# Substitutions in a nanobody against archaeal translation initiation factor 5A

The nanobody covered a surface of strands and loops on archaeal translation initiation factor 5A, where lysine and arginine side chains lay beside aromatic and aliphatic ones.

Target sequence: MGWQEAEVRELKVGRYMMVDETPCKIMEINLSKPGKHGEAKARIVAIGIFDNQKKSVVFPVKHKVKVPIIEKKNAQVLSVANNEAQLMDSETYETFVLPLEPDQIDKVKPGTEVSYWEAMGTRRIMLQN

Starting nanobody: QVQLQESGGGLVQAGGSLRLSCAASGTSSSIFWMGWYRQAPGKEREFVATIDWDGDTYYADSVKGRFTISRDNAKNTVYLQMNSLKPEDTAVYYCAVDFWNNIRTEYWGQGTQVTVSS

Structure prediction before any mutation:
């Protein structure tokens, strides 16, 4: 688990990058070339995946950034209460609690298996489709 | 080995519509990210639209409101519905995919030509 290094020019809208040690989803990439003497730069707008804060950064296109490694995992649903699910990872047997989004509440039921993704210590239940 | 099959390109008059398809085969891996890019002669490849694993969509400003990206996870296929086509949409359209845990193993299709006549 961790991250990989990538040049800014390799980044794409809808993929992820680290901003201030926080995994963010890339919303916009706008290229500009400052004058005739400068390297092209990218203005990137991203949103933190767990704090929902909008962040804007500008880097030269050859600048290197961290891109989080995202893992898909499975867990058993042990219980659901108070819009939270208690889960047990199917491989490690670790138990943990995740909040349910409004569209997940009717779909995540005790006794079933769900997928979740993990990046940089952040976990989120993954709905099918 | 992963293969991408693009289809749906062709010649169309301005104002017309086309639907592109890109089907992925040769893998049991889940597709994390899927999208379309285009390249006109003498220009750099540019972003058109993407759809991620949870269904969120993203569009270039030049196509917003005219193009719609969608996916069928059961068929490992992405679609691009292109409406109100303009001559400036003329390009080779490429589909691209990225799989879970393989953010550097991006796969590209061979491209399909879209030509919009005035």
């Amino acid at each position: 688990m961790g991250w990989q290094e990538a040049e800014v020019r390799e980044l794409k809208v809808g993929r992820y990058m680290m901003v201030d040690e926080t995994p963010c989803k890339i919303m916009e990439i706008n290229l500009s070339k400052p004058g005739k003497h400068g390297e092209a730069k990218a203005r990137i707008v991203a949103i933190g995946i767990f704090d929902n804060q909008k962040k804007s950064v500008v880097f030269p296109v050859k600048h290197k950034v961290k891109v989080p490694i995202i893992e898909k995992k499975n867990a058993q649903v042990l219980s659901v209460a108070n819009n939270e699910a208690q889960l047990m990872d199917s491989e490690t047997y670790e138990t943990f609690v995740l909040p349910l989004e409004p569209d997940q509440i009717d779909k995540v039921k005790p006794g079933t298996e769900v997928s979740y993704w993990e990046a940089m210590g952040t976990r989120r239940i993954m709905l099918q489709n | 080995q992963v293969q991408l099959q693009e289809s749906g390109g062709g010649l169309v008059q301005a104002g017309g519509s086309l639907r592109l398809s890109c089907a992925a085969s040769g893998t049991s891996s889940s597709i994390f990210w899927m999208g379309w890019y285009r390249q006109a002669p003498g220009k750099e490849r540019e972003f058109v639209a993407t759809i991620d694993w949870d269904g969120d969509t993203y569009y270039a400003d030049s196509v917003k409101g005219r193009f719609t990206i969608s996916r069928d996870n059961a068929k490992n296929t992405v679609y691009l519905q292109m409406n109100s086509l303009k001559p400036e949409d003329t390009a080779v359209y490429y589909c691209a995919v990225d799989f879970w845990n393989n953010i550097r193993t991006e796969y590209w299709g061979q491209g399909t030509q879209v030509t919009v006549s005035s």

Numbering is sequential along each chain rather than by an antibody scheme. All structures and outcomes were computed by a prediction model, with nothing measured in an assay. Each design was compared with the baseline, the best design up to that point.

## Y to V at position 58

With Y to V at position 58, in CDR2, predicted affinity rose. The tyrosine had touched target V13, G14 and M27 and hydrogen-bonded to K25. Valine kept only V13 and M27, suggesting that a compact hydrophobic group sufficed. Binder D54 also lost its salt bridge to target K25, so the contacts alone did not explain the gain. This became the baseline.

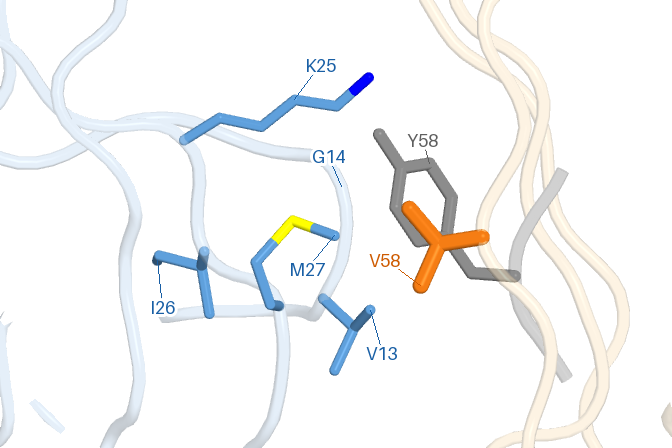
Y to V at position 58, with the old side chain gray, the new one orange, and target V13, G14, K25 and M27 blue. These views use one predicted model apiece and draw its polar contacts as dashes; some don't hold up in repeat predictions, and the text doesn't count them.

## D to Y at position 56, R to N at position 104

Substituting D to Y at position 56 and R to N at position 104 reduced predicted affinity. Binder D56 had formed a salt bridge with target K25, while R104, in CDR3, had engaged target Q4, E10 and the E5 backbone. The variant could not be placed reliably, and the baseline stood.

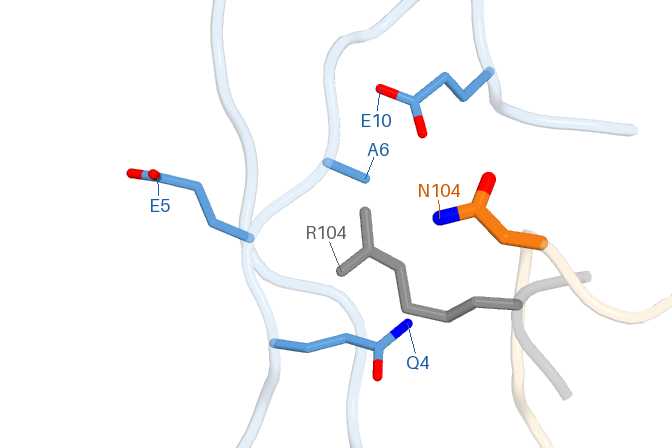
R to N at position 104, beside target Q4, E5 and E10.

## R to N at position 104

The variant with only R to N at position 104 was predicted to bind about equally well. The binder shifted, and asparagine merely grazed target Q4, R15 and V67. Arginine's salt bridge to target E10 thus seemed dispensable, but the substitution was not kept.

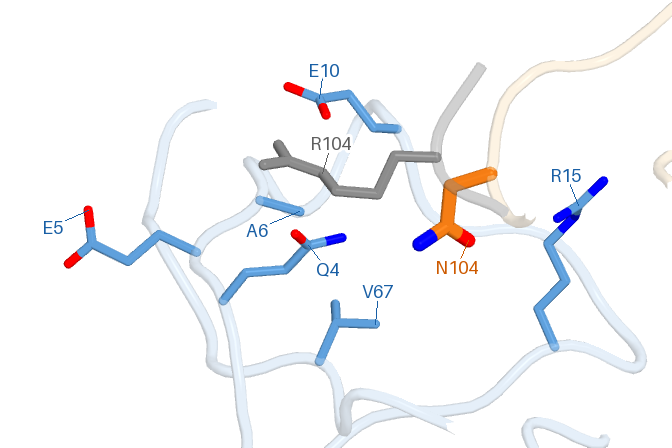
R to N at position 104, with target Q4, E10, R15 and V67.

## D to Q at position 56, V to T at position 58

The modelled effect of D to Q at position 56 with V to T at position 58 was strongly detrimental. The pair removed a charge facing target K25 and introduced a hydroxyl where valine had met target V13 and M27. Either might have hurt, but no dependable complex emerged. Both were dropped.

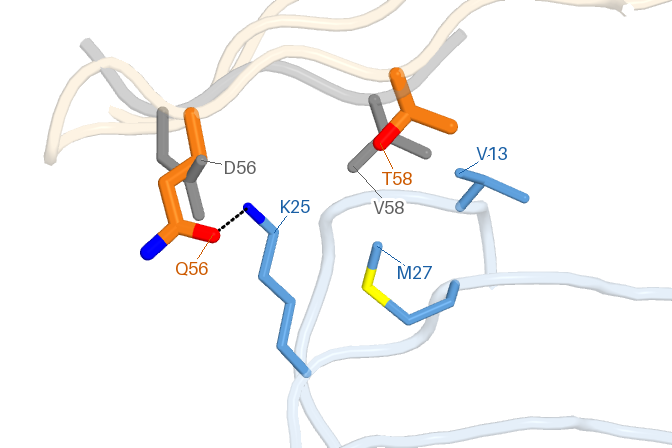
D to Q at position 56 and V to T at position 58, with target V13, K25 and M27.

## D to Y at position 54, D to M at position 56

The short version for D to Y at position 54 with D to M at position 56: no expected change in binding. Binder D54 had lacked a steady partner, whereas tyrosine lay against target W117, R124 and M126 and hydrogen-bonded to R124 and the I125 backbone. Methionine replaced the salt bridge to target K25 with packing and a backbone hydrogen bond. Gains and losses may have cancelled, and the baseline stayed.

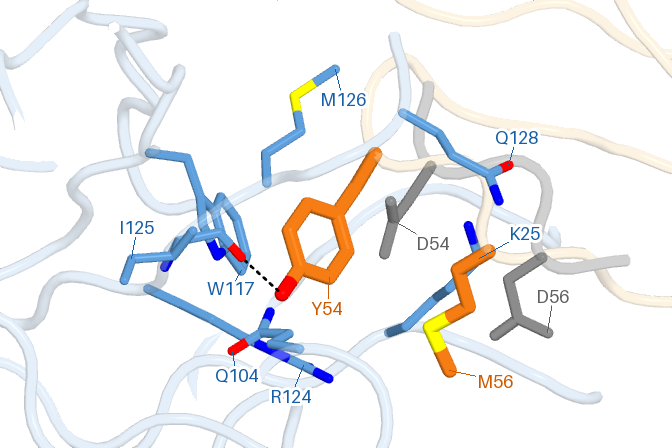
D to Y at position 54 and D to M at position 56, with target K25, W117, R124 and M126.

## R to Q at position 104

With R to Q at position 104, predicted affinity fell, and arginine was retained. Glutamine could not reproduce the salt bridge to target E10, but neither could the tolerated asparagine. With the variant's placement uncertain, the difference went unexplained.

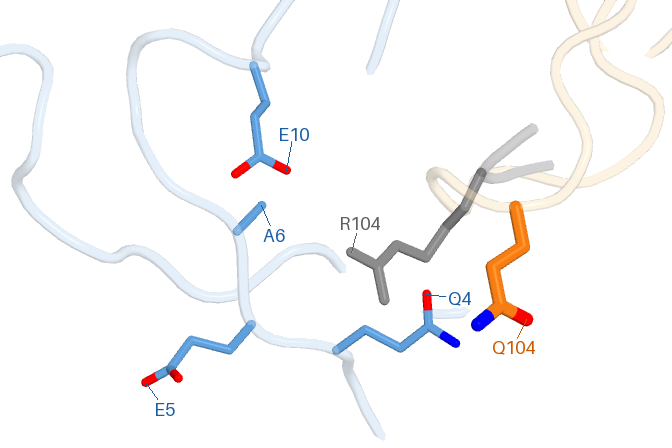
R to Q at position 104, beside target Q4, E5 and E10.

## D to I at position 52, D to T at position 98

Substituting D to I at position 52 and D to T at position 98 sharply reduced predicted affinity. Binder D52, in CDR2, had paired with target K25, and binder D98, in CDR3, with target R15. Removing both charges plausibly explained why no settled complex was found. Neither substitution was kept.

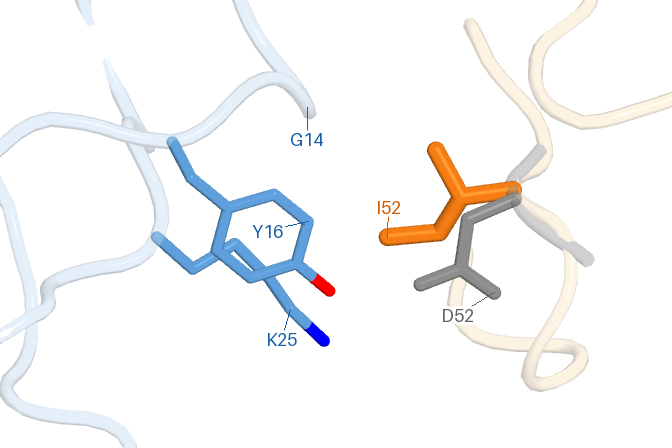
D to I at position 52, with target G14, Y16 and K25.

## D to W at position 98

The variant with D to W at position 98 was predicted to bind far worse and was discarded. A bulky neutral ring replaced the carboxylate facing target R15. Without a trustworthy structure, crowding could not be separated from lost charge.

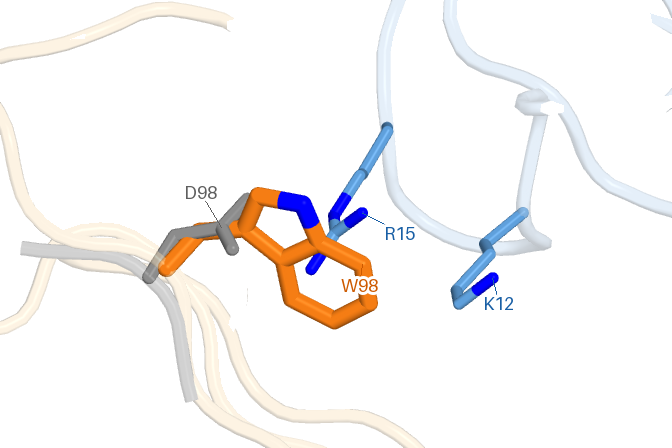
D to W at position 98, laid onto the earlier design's pose, with target K12 and R15.

## D to G at position 98

The effect of D to G at position 98 on computed binding was detrimental, so aspartate stayed. The binding geometry was again uncertain. Since glycine added no bulk, the missing salt bridge to target R15 was a likely cause, though added flexibility could have contributed.

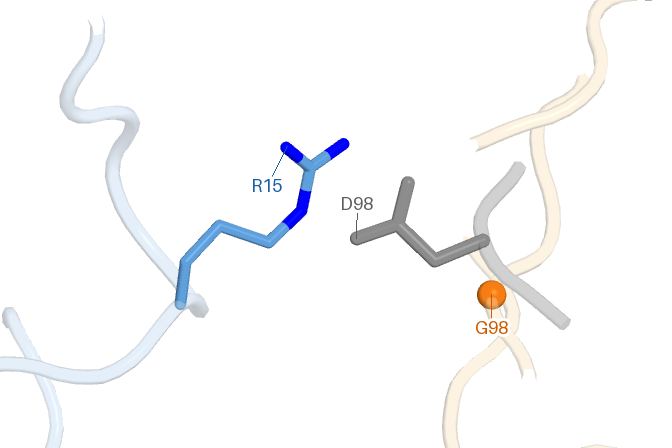
D to G at position 98, beside target R15.

## F to M at position 32

The short version for F to M at position 32, in CDR1: much better predicted binding. Phenylalanine had rested against target Y16 and I70, whereas methionine only brushed I70. Binder W33 now reached target Y16, and binder D54 hydrogen-bonded to target W117, although CDR3 lost contacts with target E5 and K12. The flexible side chain may have let neighboring residues settle better. This became the baseline.

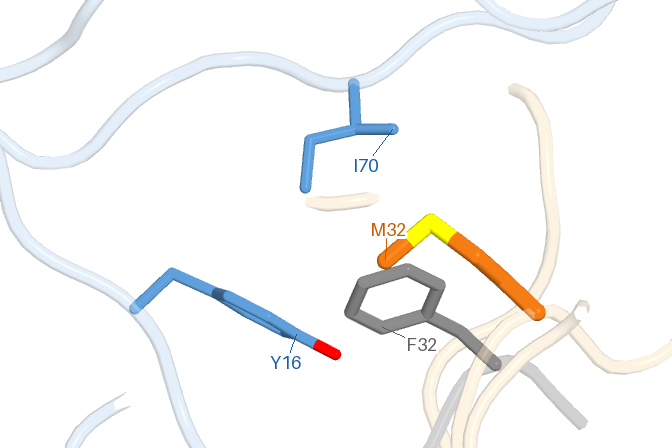
F to M at position 32, with target Y16 and I70.

## D to S at position 52, D to E at position 54

With D to S at position 52 and D to E at position 54, predicted affinity fell steeply. Serine lost aspartate's bonds to target Y16 and K25. Glutamate left target W117 and L127 for M126 and a salt bridge with R124, while binder W53 exchanged target Y16, I70 and W117 for K72 and Q128. The new contacts apparently could not compensate, and the baseline stood.

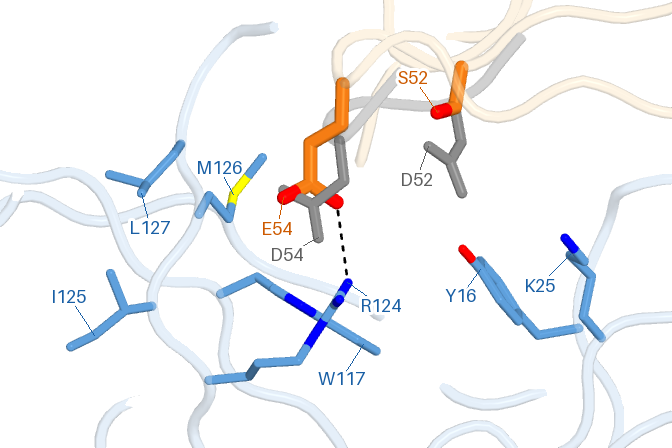
D to S at position 52 and D to E at position 54, with target Y16, K25, W117 and R124.

## D to G at position 54, R to Y at position 104

Substituting D to G at position 54 and R to Y at position 104 reduced modelled affinity. Tyrosine spread over target E10, L11, K12, R15 and V67, whereas arginine had held Q4. However, glycine lost the hydrogen bond to target W117, and binder W53 again left target Y16, I70 and W117, perhaps outweighing the added packing. Both were dropped.

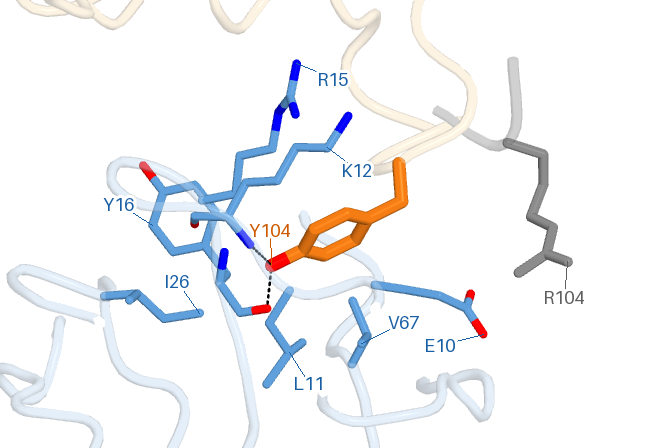
R to Y at position 104, with the old binder laid onto the new pose, near target E10, K12, R15 and V67.

## W to H at position 53, D to Y at position 56

The variant with W to H at position 53 and D to Y at position 56 was predicted to bind far worse and was set aside. Tryptophan had covered target Y16, I70, W117 and M126, a patch probably ill suited to the smaller, more polar histidine. A charge facing target K25 also disappeared, and no reliable structure distinguished the effects.

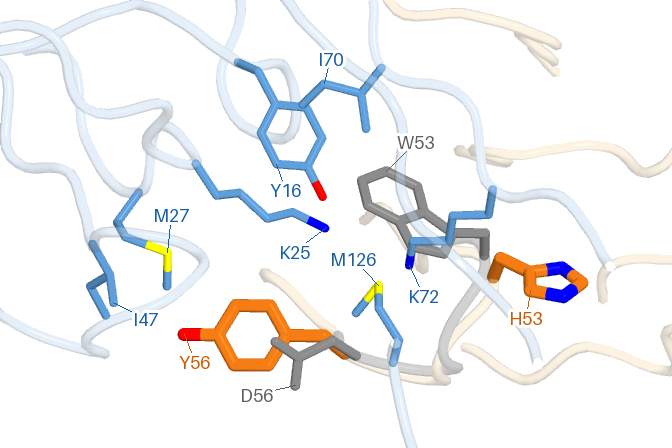
W to H at position 53 and D to Y at position 56, with target Y16, K25, I70 and M126.

## D to L at position 54, D to T at position 56

The effect of D to L at position 54 with D to T at position 56 on predicted binding was favorable. Leucine made nonpolar contact with target W117 in place of a hydrogen bond. Threonine traded the salt bridge to target K25 for packing and a backbone hydrogen bond, and binder W53 gained target I49. With binder D52 present, target K25 apparently needed no second acid. Both substitutions entered the baseline.

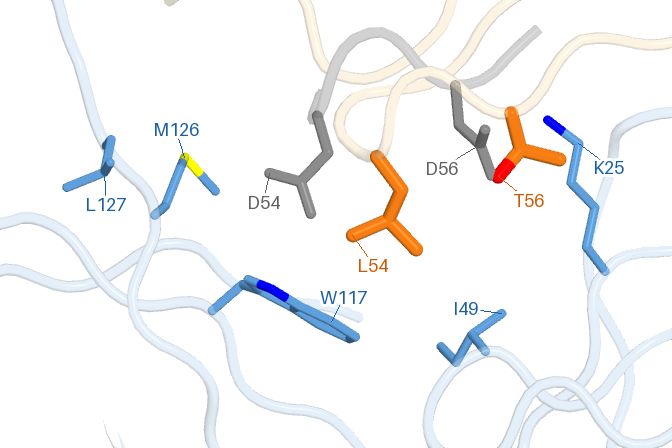
D to L at position 54 and D to T at position 56, with target K25, I49 and W117.

## W to D at position 33, D to E at position 98

The short version for W to D at position 33 with D to E at position 98: better expected binding. In CDR1, tryptophan had lain along target G14, R15 and Y16, whereas aspartate touched and hydrogen-bonded to Y16. Glutamate preserved the salt bridge to target R15 with a longer reach. Extra negative charge may have suited this basic region, but neither substitution was tested alone. Both were carried forward.

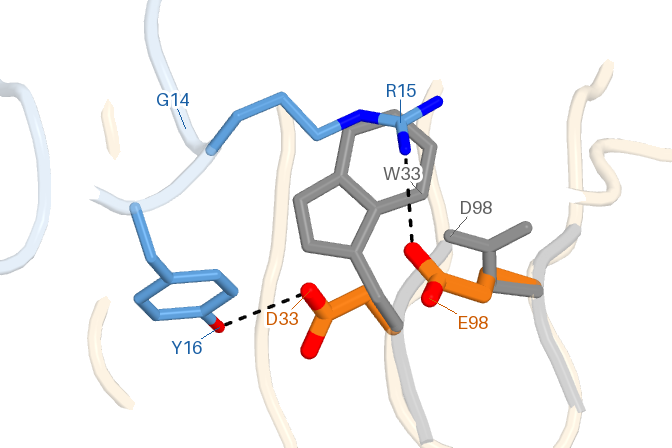
W to D at position 33 and D to E at position 98, with target G14, R15 and Y16.

## T to D at position 50, V to T at position 58

With T to D at position 50 and V to T at position 58, predicted affinity fell sharply. Binder T50 had skimmed target G14, and binder V58 had met target V13 and M27. Added polarity may have been costly beside this nonpolar patch, though the variant's placement was unresolved. The baseline stayed.

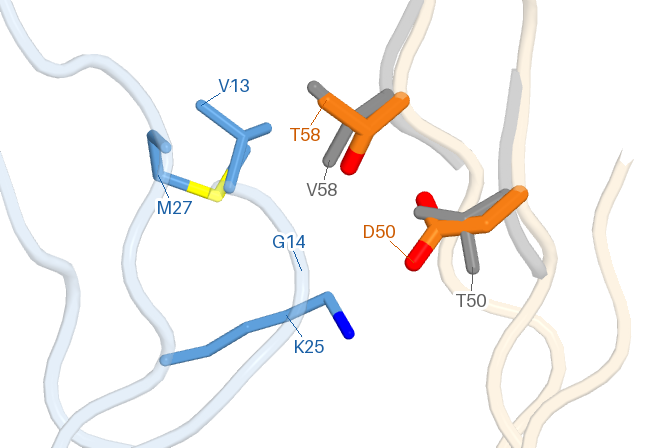
T to D at position 50 and V to T at position 58, laid onto the earlier design's pose, with target V13, G14 and M27.

## D to E at position 52

The D to E substitution at position 52 greatly reduced predicted affinity and was not kept. Aspartate had sat against target K25 in a salt bridge. Glutamate retained the charge yet gave no dependable complex, suggesting that side-chain length mattered here.

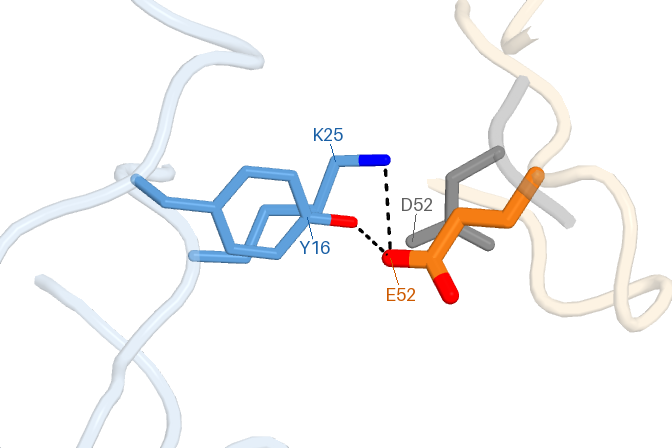
D to E at position 52, beside target Y16 and K25.

## D to F at position 52, E to I at position 98

The variant with D to F at position 52 and E to I at position 98 was expected to bind far worse and was discarded. Hydrophobic side chains could not replace the salt bridges to target K25 and R15, which may explain why the binder could not be positioned reliably.

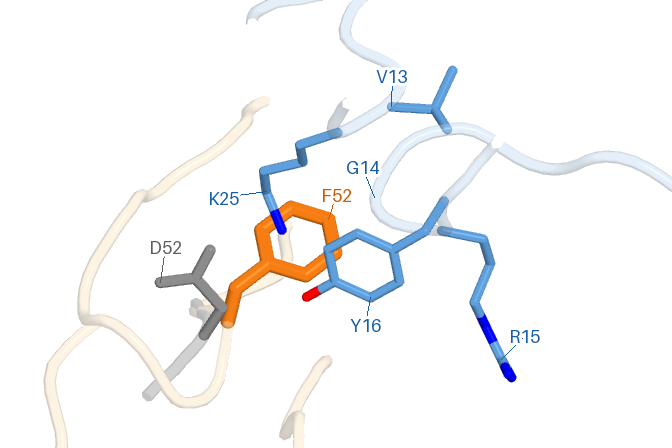
D to F at position 52, laid onto the earlier design's pose, with target R15, Y16 and K25.

## The best design and what the target favored

The best design combined M32, D33, L54, T56, V58 and E98. Its interface was modelled with confidence, and it was predicted to bind far better than the starting nanobody.

Final sequence: QVQLQESGGGLVQAGGSLRLSCAASGTSSSIMDMGWYRQAPGKEREFVATIDWLGTTVYADSVKGRFTISRDNAKNTVYLQMNSLKPEDTAVYYCAVEFWNNIRTEYWGQGTQVTVSS

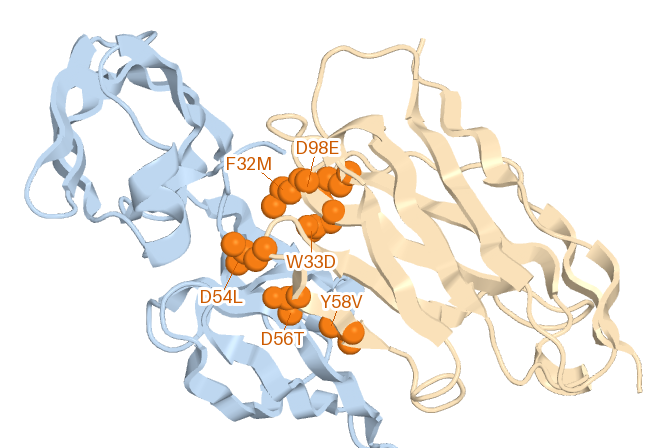
The whole final complex, with the target pale blue, the binder pale orange and the substituted side chains as orange spheres.

The predictions favored acids facing the target's basic residues: aspartate at binder position 52 for target K25, and an acid at position 98, alongside binder E106, for target R15. Binder W53 and W100 covered the hydrophobic patch around target I70, W117 and M126, although W100 was never varied.

Around this core, the predictions favored flexible methionine at binder position 32 and compact, nonpolar valine at 58. Leucine at 54 with threonine at 56 helped as a pair, as did aspartate at 33 with glutamate at 98. No replacement tried for binder R104 brought a gain. The substitutions to avoid, several seen only in pairs, were those that replaced D52, removed the charge at 98, shrank W53 or put polar threonine at 58.